How can an antibody hold on to a surface where greasy and charged groups lie side by side? This site on bacterial methylmalonyl-CoA epimerase spans a helix and a proline-containing loop, and covering their hydrocarbon risks stripping water from nearby charges that then need new partners.

Target sequence: MLKKIDHIGIAVRDLDAAVQKYSALFRKPADHLEEIAAQKVSVAMFRAGESSVELLQGTADDSPISRFVEKNGEGIHHICYAVADLNAALAAAEEAGMSPIPQENDRGAGGYRIAFLHPKTTGGVLIELVEK

Starting antibody Fv: VH: EVQLQESGPSLVKPSQTLSLTCSVTGDSVTSRNWSWIRKFPGNKLEYMGYIDPDGVTFYHPSLKSRISITRDTSKNQHYLQLSSVTTEDTATYYCANLARGYWGEGTLVTVSA VL: DIVLTQSPATLSVTPGDSVSLSCRASQSITFFLHWYQQKSHESPRLLIKYVDSLSSGIPSRFSGSGSGTDFTLSINSVETEDFGMYFCQQHYNPLLTFGGGTKLEIK

In silico complex, binder last:
């Protein structure tokens, strides 16, 4: 089912400030910067082996990231696992008692197919699945 | 092996409350979402609602004023109540866990004077 | 409500034929589409979840395809046990809906 941890998403208030801190921690600039207009977020990626840290800032007040930060402050927003077959992974997750969250836009960064599992059914973690 | 069995009256008069029991064996009534679905004459399937592991319910909006789904954990059963029935409620009623594709055998309930 | 329209209403075939059954959604449901089989006097049987993921114990002659609003269930070389009703069902929103069904019958 799962191939790897693809990334850990971290919600931040100020992406430029967070990128400066993480560039110092990783001793490199961000490997990738992208605005995902459909999801109203800006992202910065730092590769760490086969996984990445994804820093996320909401670009509008109604962004899911802006709402998360308003309610919870900055911090870990989600964990994303890479899967080879998204449809089969969702079927298996549902069988195990995890609830998919349908999205109008089923594409994420880089245009890969994505889906989410509701944190109420995962032990409190918003889980993203990406098909790679 | 998980088995689901519906039981209850096969004939109910209009304006009365339809009450059905789903007996669950091979699994716990508190471990999964347990749903009720009905099949009308003419093969139309209608999702009625569910009860989740925490006892929280979801109901079809058109039924929300008349439907109640409850459970008894000591008997490992869950229940459907539908009040103020009319002849339009005549259907075969199924209990199910849709995530795993488990369905009961179904029970025909006729609403007739 | 998300309406699922199945066509044809009835499909008459001879065992060994290959067939395709259509399900069309009134709005995009991305890939949140499942298929059931129901034979006379039996409960529905889950065939496929999420367009193309076969449920356990379902023969490989069943397959699914599609996305968005247009979906297809295919049966390669129909067997006598396959005759019956076929329903699509969406789980894109909490109010689950079913299609009206396609009856697969012997010619």
């Amino acid at each position: 089912m799962l191939k790897k941890i693809d990334h850990i998403g971290i919600a931040v208030r100020d992406l430029d400030a967070a990128v400066q801190k993480y560039s110092a921690l990783f001793r490199k600039p961000a490997d990738h910067l992208e605005e995902i207009a459909a999801q109203k977020v800006s992202v910065a990626m730092f590769r760490a082996g086969e996984s990445s840290v994804e820093l996320l800032q909401g670009t509008a007040d109604d962004s899911p990231i802006s709402r998360f930060v308003e309610k919870n402050g900055e911090g870990i927003h989600h964990i994303c696992y890479a899967v080879a077959d998204l449809n089969a992974a969702l079927a298996a997750a549902e069988e195990a008692g995890m609830s998919p969250i349908p999205q109008e836009n089923d594409r994420g960064a880089g245009g890969y197919r994505i889906a989410f599992l509701h944190p109420k059914t995962t032990g409190g973690v918003l889980i993203e699945l990406v098909e790679k | 092996e998980v088995q689901l069995q519906e039981s209850g009256p096969s004939l109910v008069k209009p304006s009365q409350t339809l009450s059905l029991t789903c007996s669950v064996t091979g699994d716990s009534v508190t471990s999964r979402n347990w749903s009720w679905i009905r099949k009308f004459p003419g093969n139309k399937l209608e999702y009625m609602g569910y009860i989740d592991p925490d006892g929280v319910t979801f109901y079809h909006p058109s039924l929300k004023s008349r439907i109640s789904i409850t459970r008894d954990t000591s008997k490992n059963q869950h229940y459907l109540q539908l009040s103020s029935v009319t002849t339009e409620d005549t259907a075969t009623y199924y209990c199910a866990n849709l995530a795993r594709g488990y369905w009961g055998e179904g029970t025909l309930v006729t609403v007739s004077a | 409500d998300i309406v699922l329209t199945q066509s044809p209403a009835t499909l008459s075939v001879t065992p060994g034929d290959s067939v395709s059954l259509s399900c069309r959604a009134s709005q995009s449901i991305t890939f949140f589409l499942h298929w059931y089989q129901q034979k006379s006097h039996e409960s529905p049987r889950l065939l496929i979840k999420y367009v193309d993921s076969l449920s356990s114990g379902i023969p490989s002659r069943f397959s699914g395809s599609g996305s968005g609003t247009d979906f297809t269930l295919s049966i390669n070389s129909v067997e006598t046990e396959d005759f019956g009703m076929y329903f699509c069902q969406q789980h894109y929103n909490p109010l689950l809906t079913f299609g009206g069904g396609t009856k697969l019958e012997i010619k």

All interfaces here are computer models, and every effect on binding is a prediction drawn from them rather than a measurement. H: and L: mark the antibody's heavy and light chains, each numbered sequentially, while target residues have no prefix. The starting antibody is the current lead until a candidate displaces it.

## Candidate 1

What does H:R100->K + L:F31->Y + L:D52->N do? Predicted affinity is lower. Lysine still touches E95 but lacks arginine's salt bridge. Tyrosine trades phenylalanine's contacts with N87 and R113 for D106 and a hydrogen bond to the I114 backbone, while L:N52 keeps the bond to N87. Even conservative replacements can rearrange an interface.

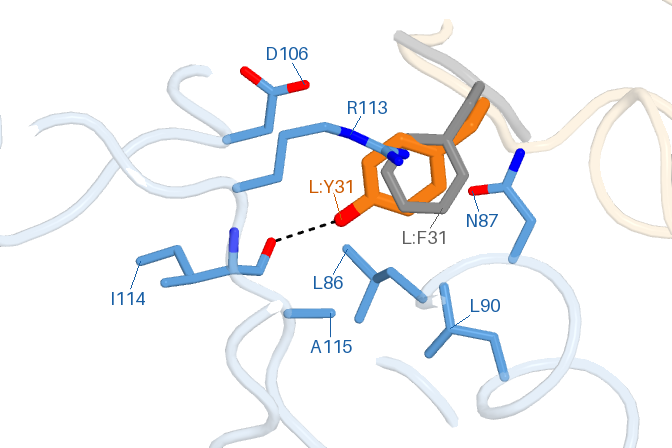
L:F31->Y near N87, D106, R113 and I114, with the old side chain gray, the new one orange and target residues blue. Each close-up shows one of several predicted models, with close polar atoms joined by dashes; a bond that most other predictions lack is treated as absent in the text.

## Candidate 2

How does H:R100->F + L:T30->S fare? It is expected to be a much weaker binder. Phenylalanine cannot pair with the charge of E95 as arginine does, and L:T30 only grazes Q103, E104 and D106 beforehand. The candidate cannot be placed reliably on the target, so its new contacts are unknown.

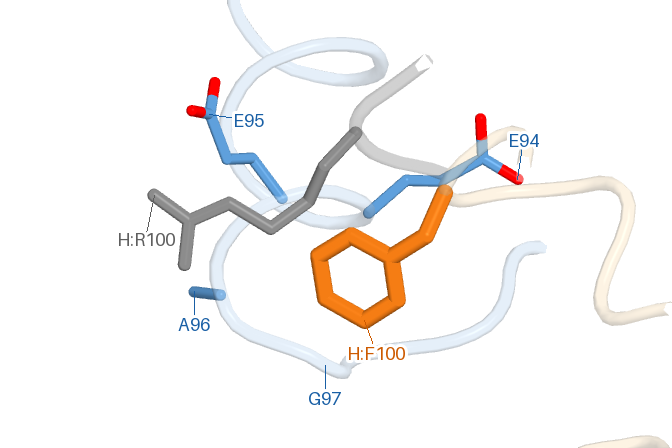
H:R100->F beside E94, E95, A96 and G97.

## Candidate 3

What follows from H:R32->K + L:Y50->N + L:S53->E? Predicted affinity is far lower, and the binding geometry becomes uncertain. In the current lead, H:R32 and L:S53 are peripheral, but L:Y50 in CDR-L2 lies against N87, L90 and A91 of the helix and hydrogen-bonds to E94. Asparagine is probably too short to do both jobs, although its effect is not isolated.

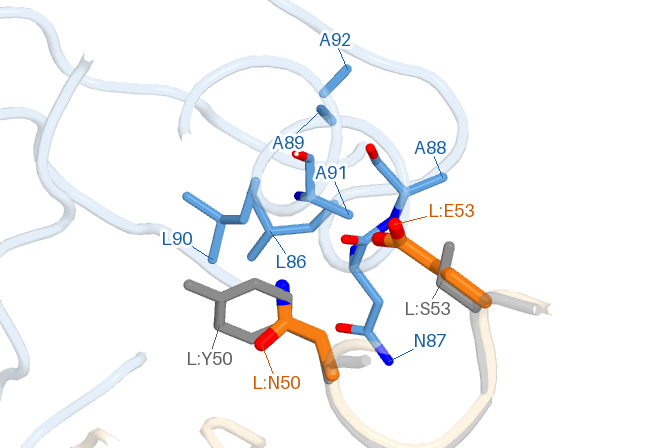
L:Y50->N + L:S53->E overlaid on the current lead's pose, near N87, A88, L90 and A91.

## Candidate 4

Does L:K49->R + L:V51->S help or hurt? The antibody is predicted to bind much more weakly, with no dependable pose. Framework residue L:K49 normally forms a salt bridge with E94, while L:V51 just brushes N87. Arginine preserves the charge, so its different shape, or the loss of valine's support for the loop, may be responsible.

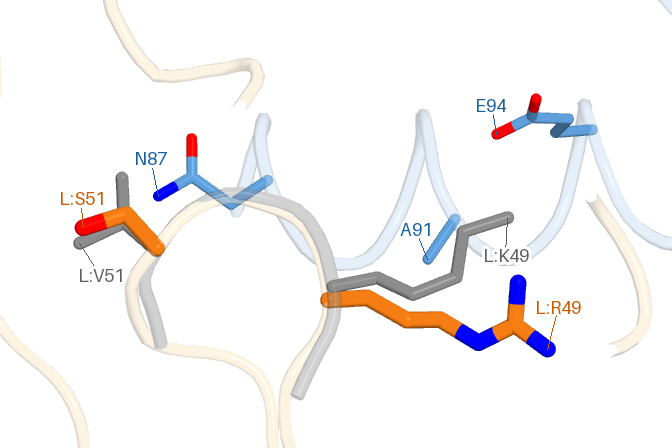
L:K49->R + L:V51->S overlaid on the current lead's pose, near N87, A91 and E94.

## Candidate 5

What happens with H:R100->G + L:Y92->F? Predicted affinity is higher, and this becomes the current lead. Glycine in CDR-H3 gives up the E95 salt bridge and has no lasting target contact. In CDR-L3, phenylalanine keeps tyrosine's packing against P102 and Q103, and rests on E104 instead of hydrogen-bonding to its backbone. Exposed polar interactions may scarcely repay the cost of shedding water, though either replacement could account for the gain.

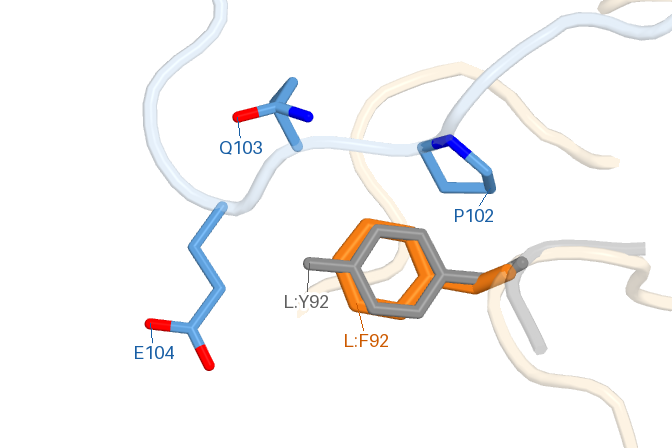
L:Y92->F beside P102, Q103 and E104.

## Candidate 6

Where does H:G100->K + L:T30->N + L:S53->A leave the antibody? It is expected to be a weaker binder. Lysine restores contact with E95, and L:N30 exchanges threonine's packing on D106 for hydrogen bonds to the Q103 and E104 backbone. L:A53 stays at the margin, like serine. The added contacts do not explain the decline.

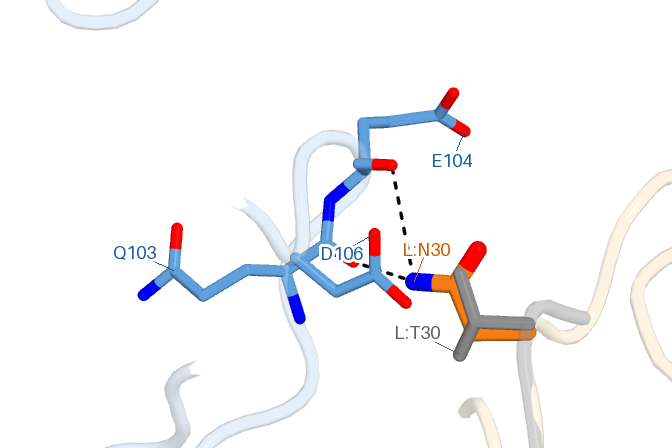
L:T30->N beside Q103, E104 and D106.

## Candidate 7

How does the interface respond to L:F31->S + L:D52->T + L:S53->A? This candidate is predicted to bind more tightly, and all three replacements pass into the current lead. In CDR-L1, serine gives up the ring's packing against L86, N87, L90 and R113 for a hydrogen bond to R113. L:T52 keeps the hydrogen bond to N87 while removing a negative charge near D85, and L:A53 still only skims the helix. Relief of charge repulsion is a plausible contributor, but the three effects cannot be separated.

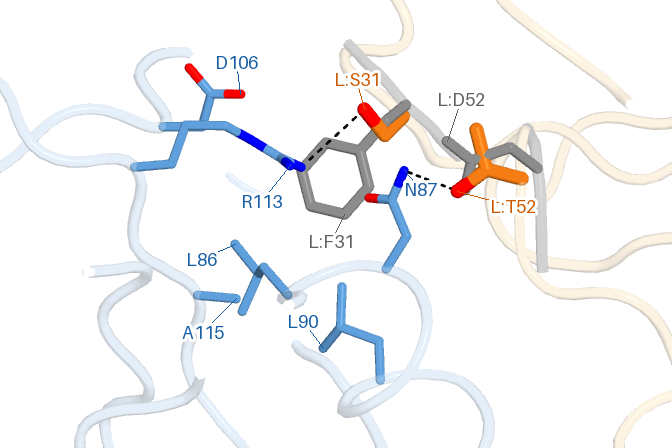
L:F31->S + L:D52->T near L86, N87, L90 and R113.

## Candidate 8

What comes of L:T30->Q + L:K49->Y + L:Y50->R? Predicted affinity is much lower, and no convincing arrangement emerges. The replaced residues supply packing on D106, the salt bridge to E94 and the ring against the helix. Arginine offers a positive charge one position along, but that apparently cannot make up for what is removed.

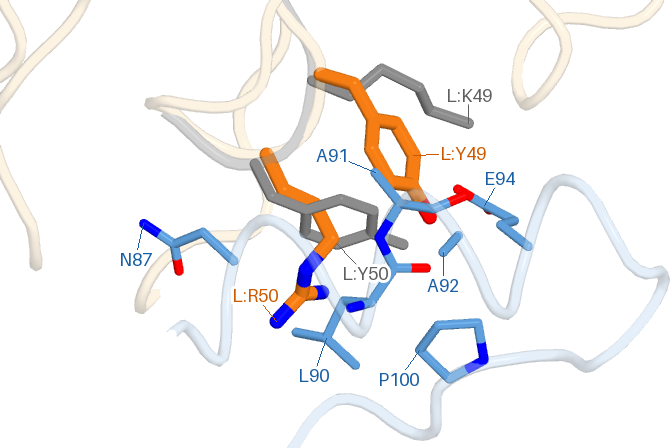
L:K49->Y + L:Y50->R overlaid on the current lead's pose, near N87, L90, A91 and E94.

## Candidate 9

Which way does L:S31->L + L:F32->H + L:Y50->G move binding? The result is expected to be a far weaker binder, and its position on the target is unresolved. Leucine cannot make serine's hydrogen bond to R113, histidine is more polar than the phenylalanine that covers P100 and P102, and glycine has no side chain to lay on the helix. Any of these could matter.

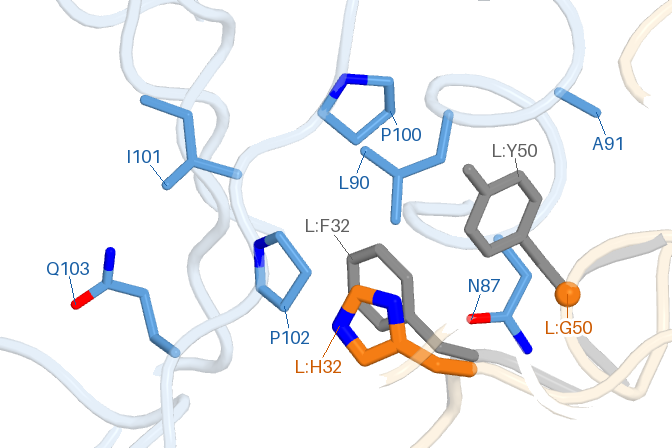
L:F32->H + L:Y50->G overlaid on the current lead's pose, near L90, A91, P100 and P102.

## Candidate 10

What about H:G100->K + L:T30->N on the current lead? The pair is predicted to bind more weakly. Lysine now forms a salt bridge with E95 where glycine offers nothing, and asparagine keeps the D106 contact while bonding to the Q103 backbone. However, L:F92 loses its packing on E104, suggesting that new contacts can come at a neighbor's expense.

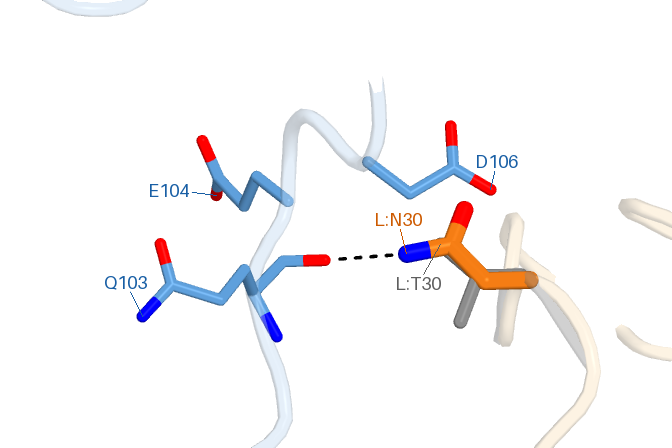
L:T30->N with Q103, E104 and D106.

## Candidate 11

How does L:T30->N + L:V51->A compare? Its predicted affinity is far lower. Asparagine again retains D106 and adds a bond to the Q103 backbone, alanine grazes N87 as valine does, and L:Y50 gains contact with P100. These contacts leave such a large drop unexplained.

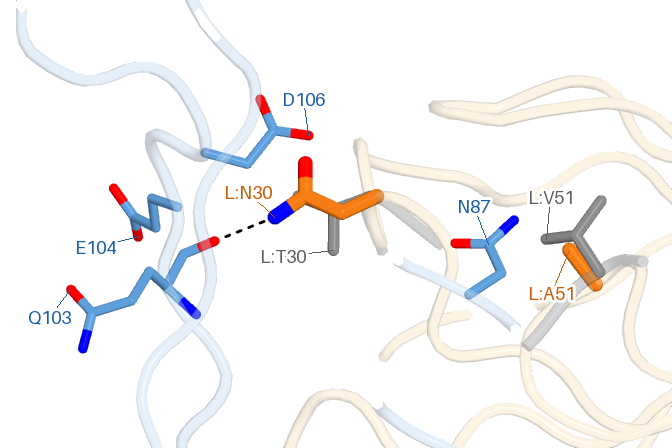
L:T30->N + L:V51->A near N87, Q103, E104 and D106.

## Candidate 12

What is the effect of L:K49->V + L:Y50->H? The antibody is predicted to bind far more weakly and has no trustworthy placement. Valine cannot reproduce lysine's salt bridge to E94. Histidine remains aromatic, but probably lacks tyrosine's reach along the helix from N87 to E94.

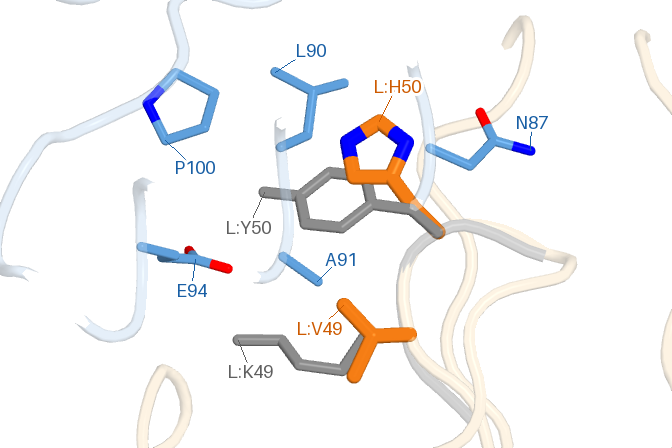
L:K49->V + L:Y50->H overlaid on the current lead's pose, near N87, L90, A91 and E94.

## Candidate 13

How does H:G100->E + L:S31->Y turn out? Predicted affinity is lower. Glutamate brings a negative charge into glancing contact with E95, itself acidic. Tyrosine drops serine's bond to R113, packs against L90, D106 and A115, and bonds to the I114 backbone. As in candidate 1, that backbone bond comes without an overall gain.

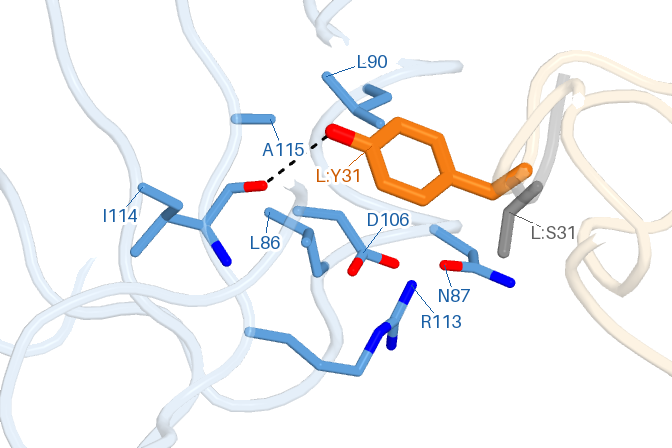
L:S31->Y near L90, D106, R113, I114 and A115.

## Candidate 14

What does H:D54->Q + L:K49->Y produce? This is expected to be a much weaker binder, with contacts too uncertain to describe. In the current lead, H:D54 in CDR-H2 pairs with K120, and L:K49 with E94. Both replacements are neutral, so the loss of these salt bridges is a likely cause.

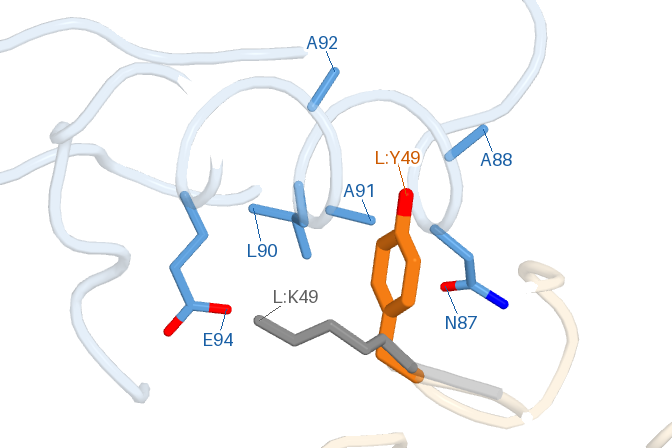
L:K49->Y overlaid on the current lead's pose, near L90, A91 and E94.

## Candidate 15

Is H:D54->N + H:G100->A + L:F92->I a gain or a loss? It is predicted to bind more weakly. Asparagine loses the K120 salt bridge, and alanine, like glycine, makes no sustained contact. Branched isoleucine only brushes P102, Q103 and E104, perhaps fitting this loop less well than a flat ring.

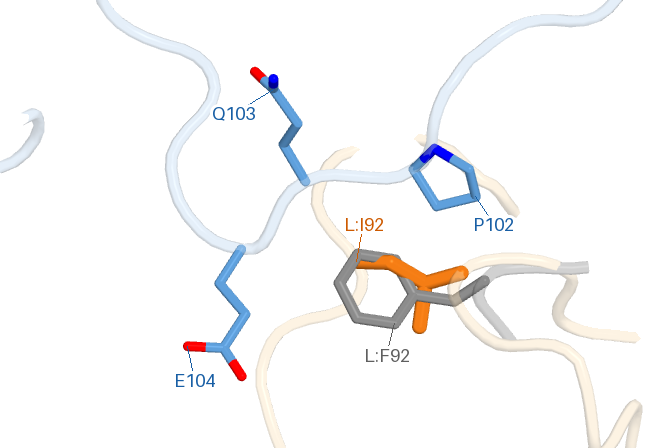
L:F92->I beside P102, Q103 and E104.

## Candidate 16

What changes with L:F32->M + L:F92->G? Predicted affinity is much lower. The two rings normally cover P100 and P102 through E104, whereas methionine barely reaches P100 and I101, and glycine hardly meets P102. Aromatic faces stack well on proline, so losing both plausibly loosens the hold on this loop.

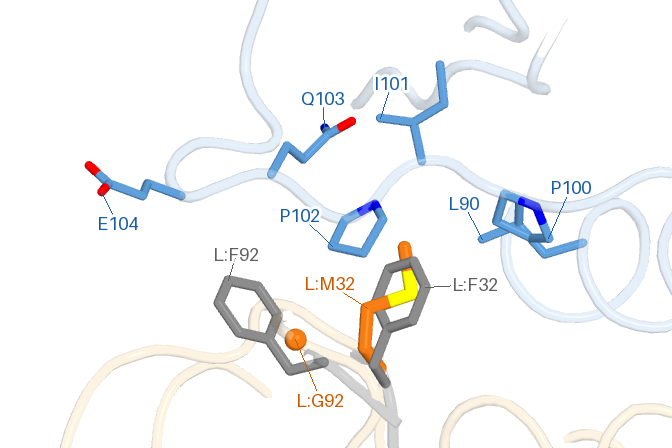
L:F32->M + L:F92->G near P100, I101, P102, Q103 and E104.

## What the target asks of a binder

The best design overall is candidate 7, carrying H:R100->G + L:F31->S + L:D52->T + L:S53->A + L:Y92->F. Its predicted affinity is far higher than that of the starting antibody.

Final sequence: VH: EVQLQESGPSLVKPSQTLSLTCSVTGDSVTSRNWSWIRKFPGNKLEYMGYIDPDGVTFYHPSLKSRISITRDTSKNQHYLQLSSVTTEDTATYYCANLAGGYWGEGTLVTVSA VL: DIVLTQSPATLSVTPGDSVSLSCRASQSITSFLHWYQQKSHESPRLLIKYVTALSSGIPSRFSGSGSGTDFTLSINSVETEDFGMYFCQQHFNPLLTFGGGTKLEIK

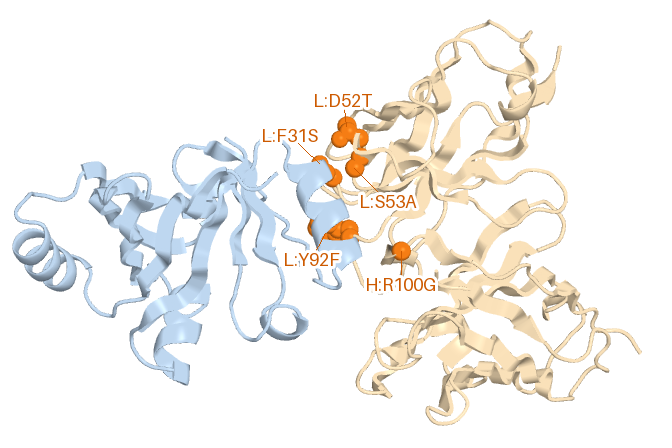
The whole final complex, with the target pale blue, the antibody pale orange and side chains that differ from the start as orange spheres.

The predictions favor an interface carried mainly by the light chain. L:Y50 lies along the helix and hydrogen-bonds to N87 and E94, while the rings of L:F32 and L:F92 cover the loop around P102. Complementary charges pair L:K49 with E94 and H:D54 with K120.

Around this core they favor small side chains: L:T30 against D106, H:A99 against E94, L:S31 bonding to R113, and neutral L:T52 bonding to N87, along with glycine at H:100.

Because every candidate combines replacements, advice on single positions remains an inference. With that limit, the predictions argue against removing the three rings or the two salt bridges, placing a negative charge near D85, or enlarging L:30, L:31 or H:100 merely to add contacts.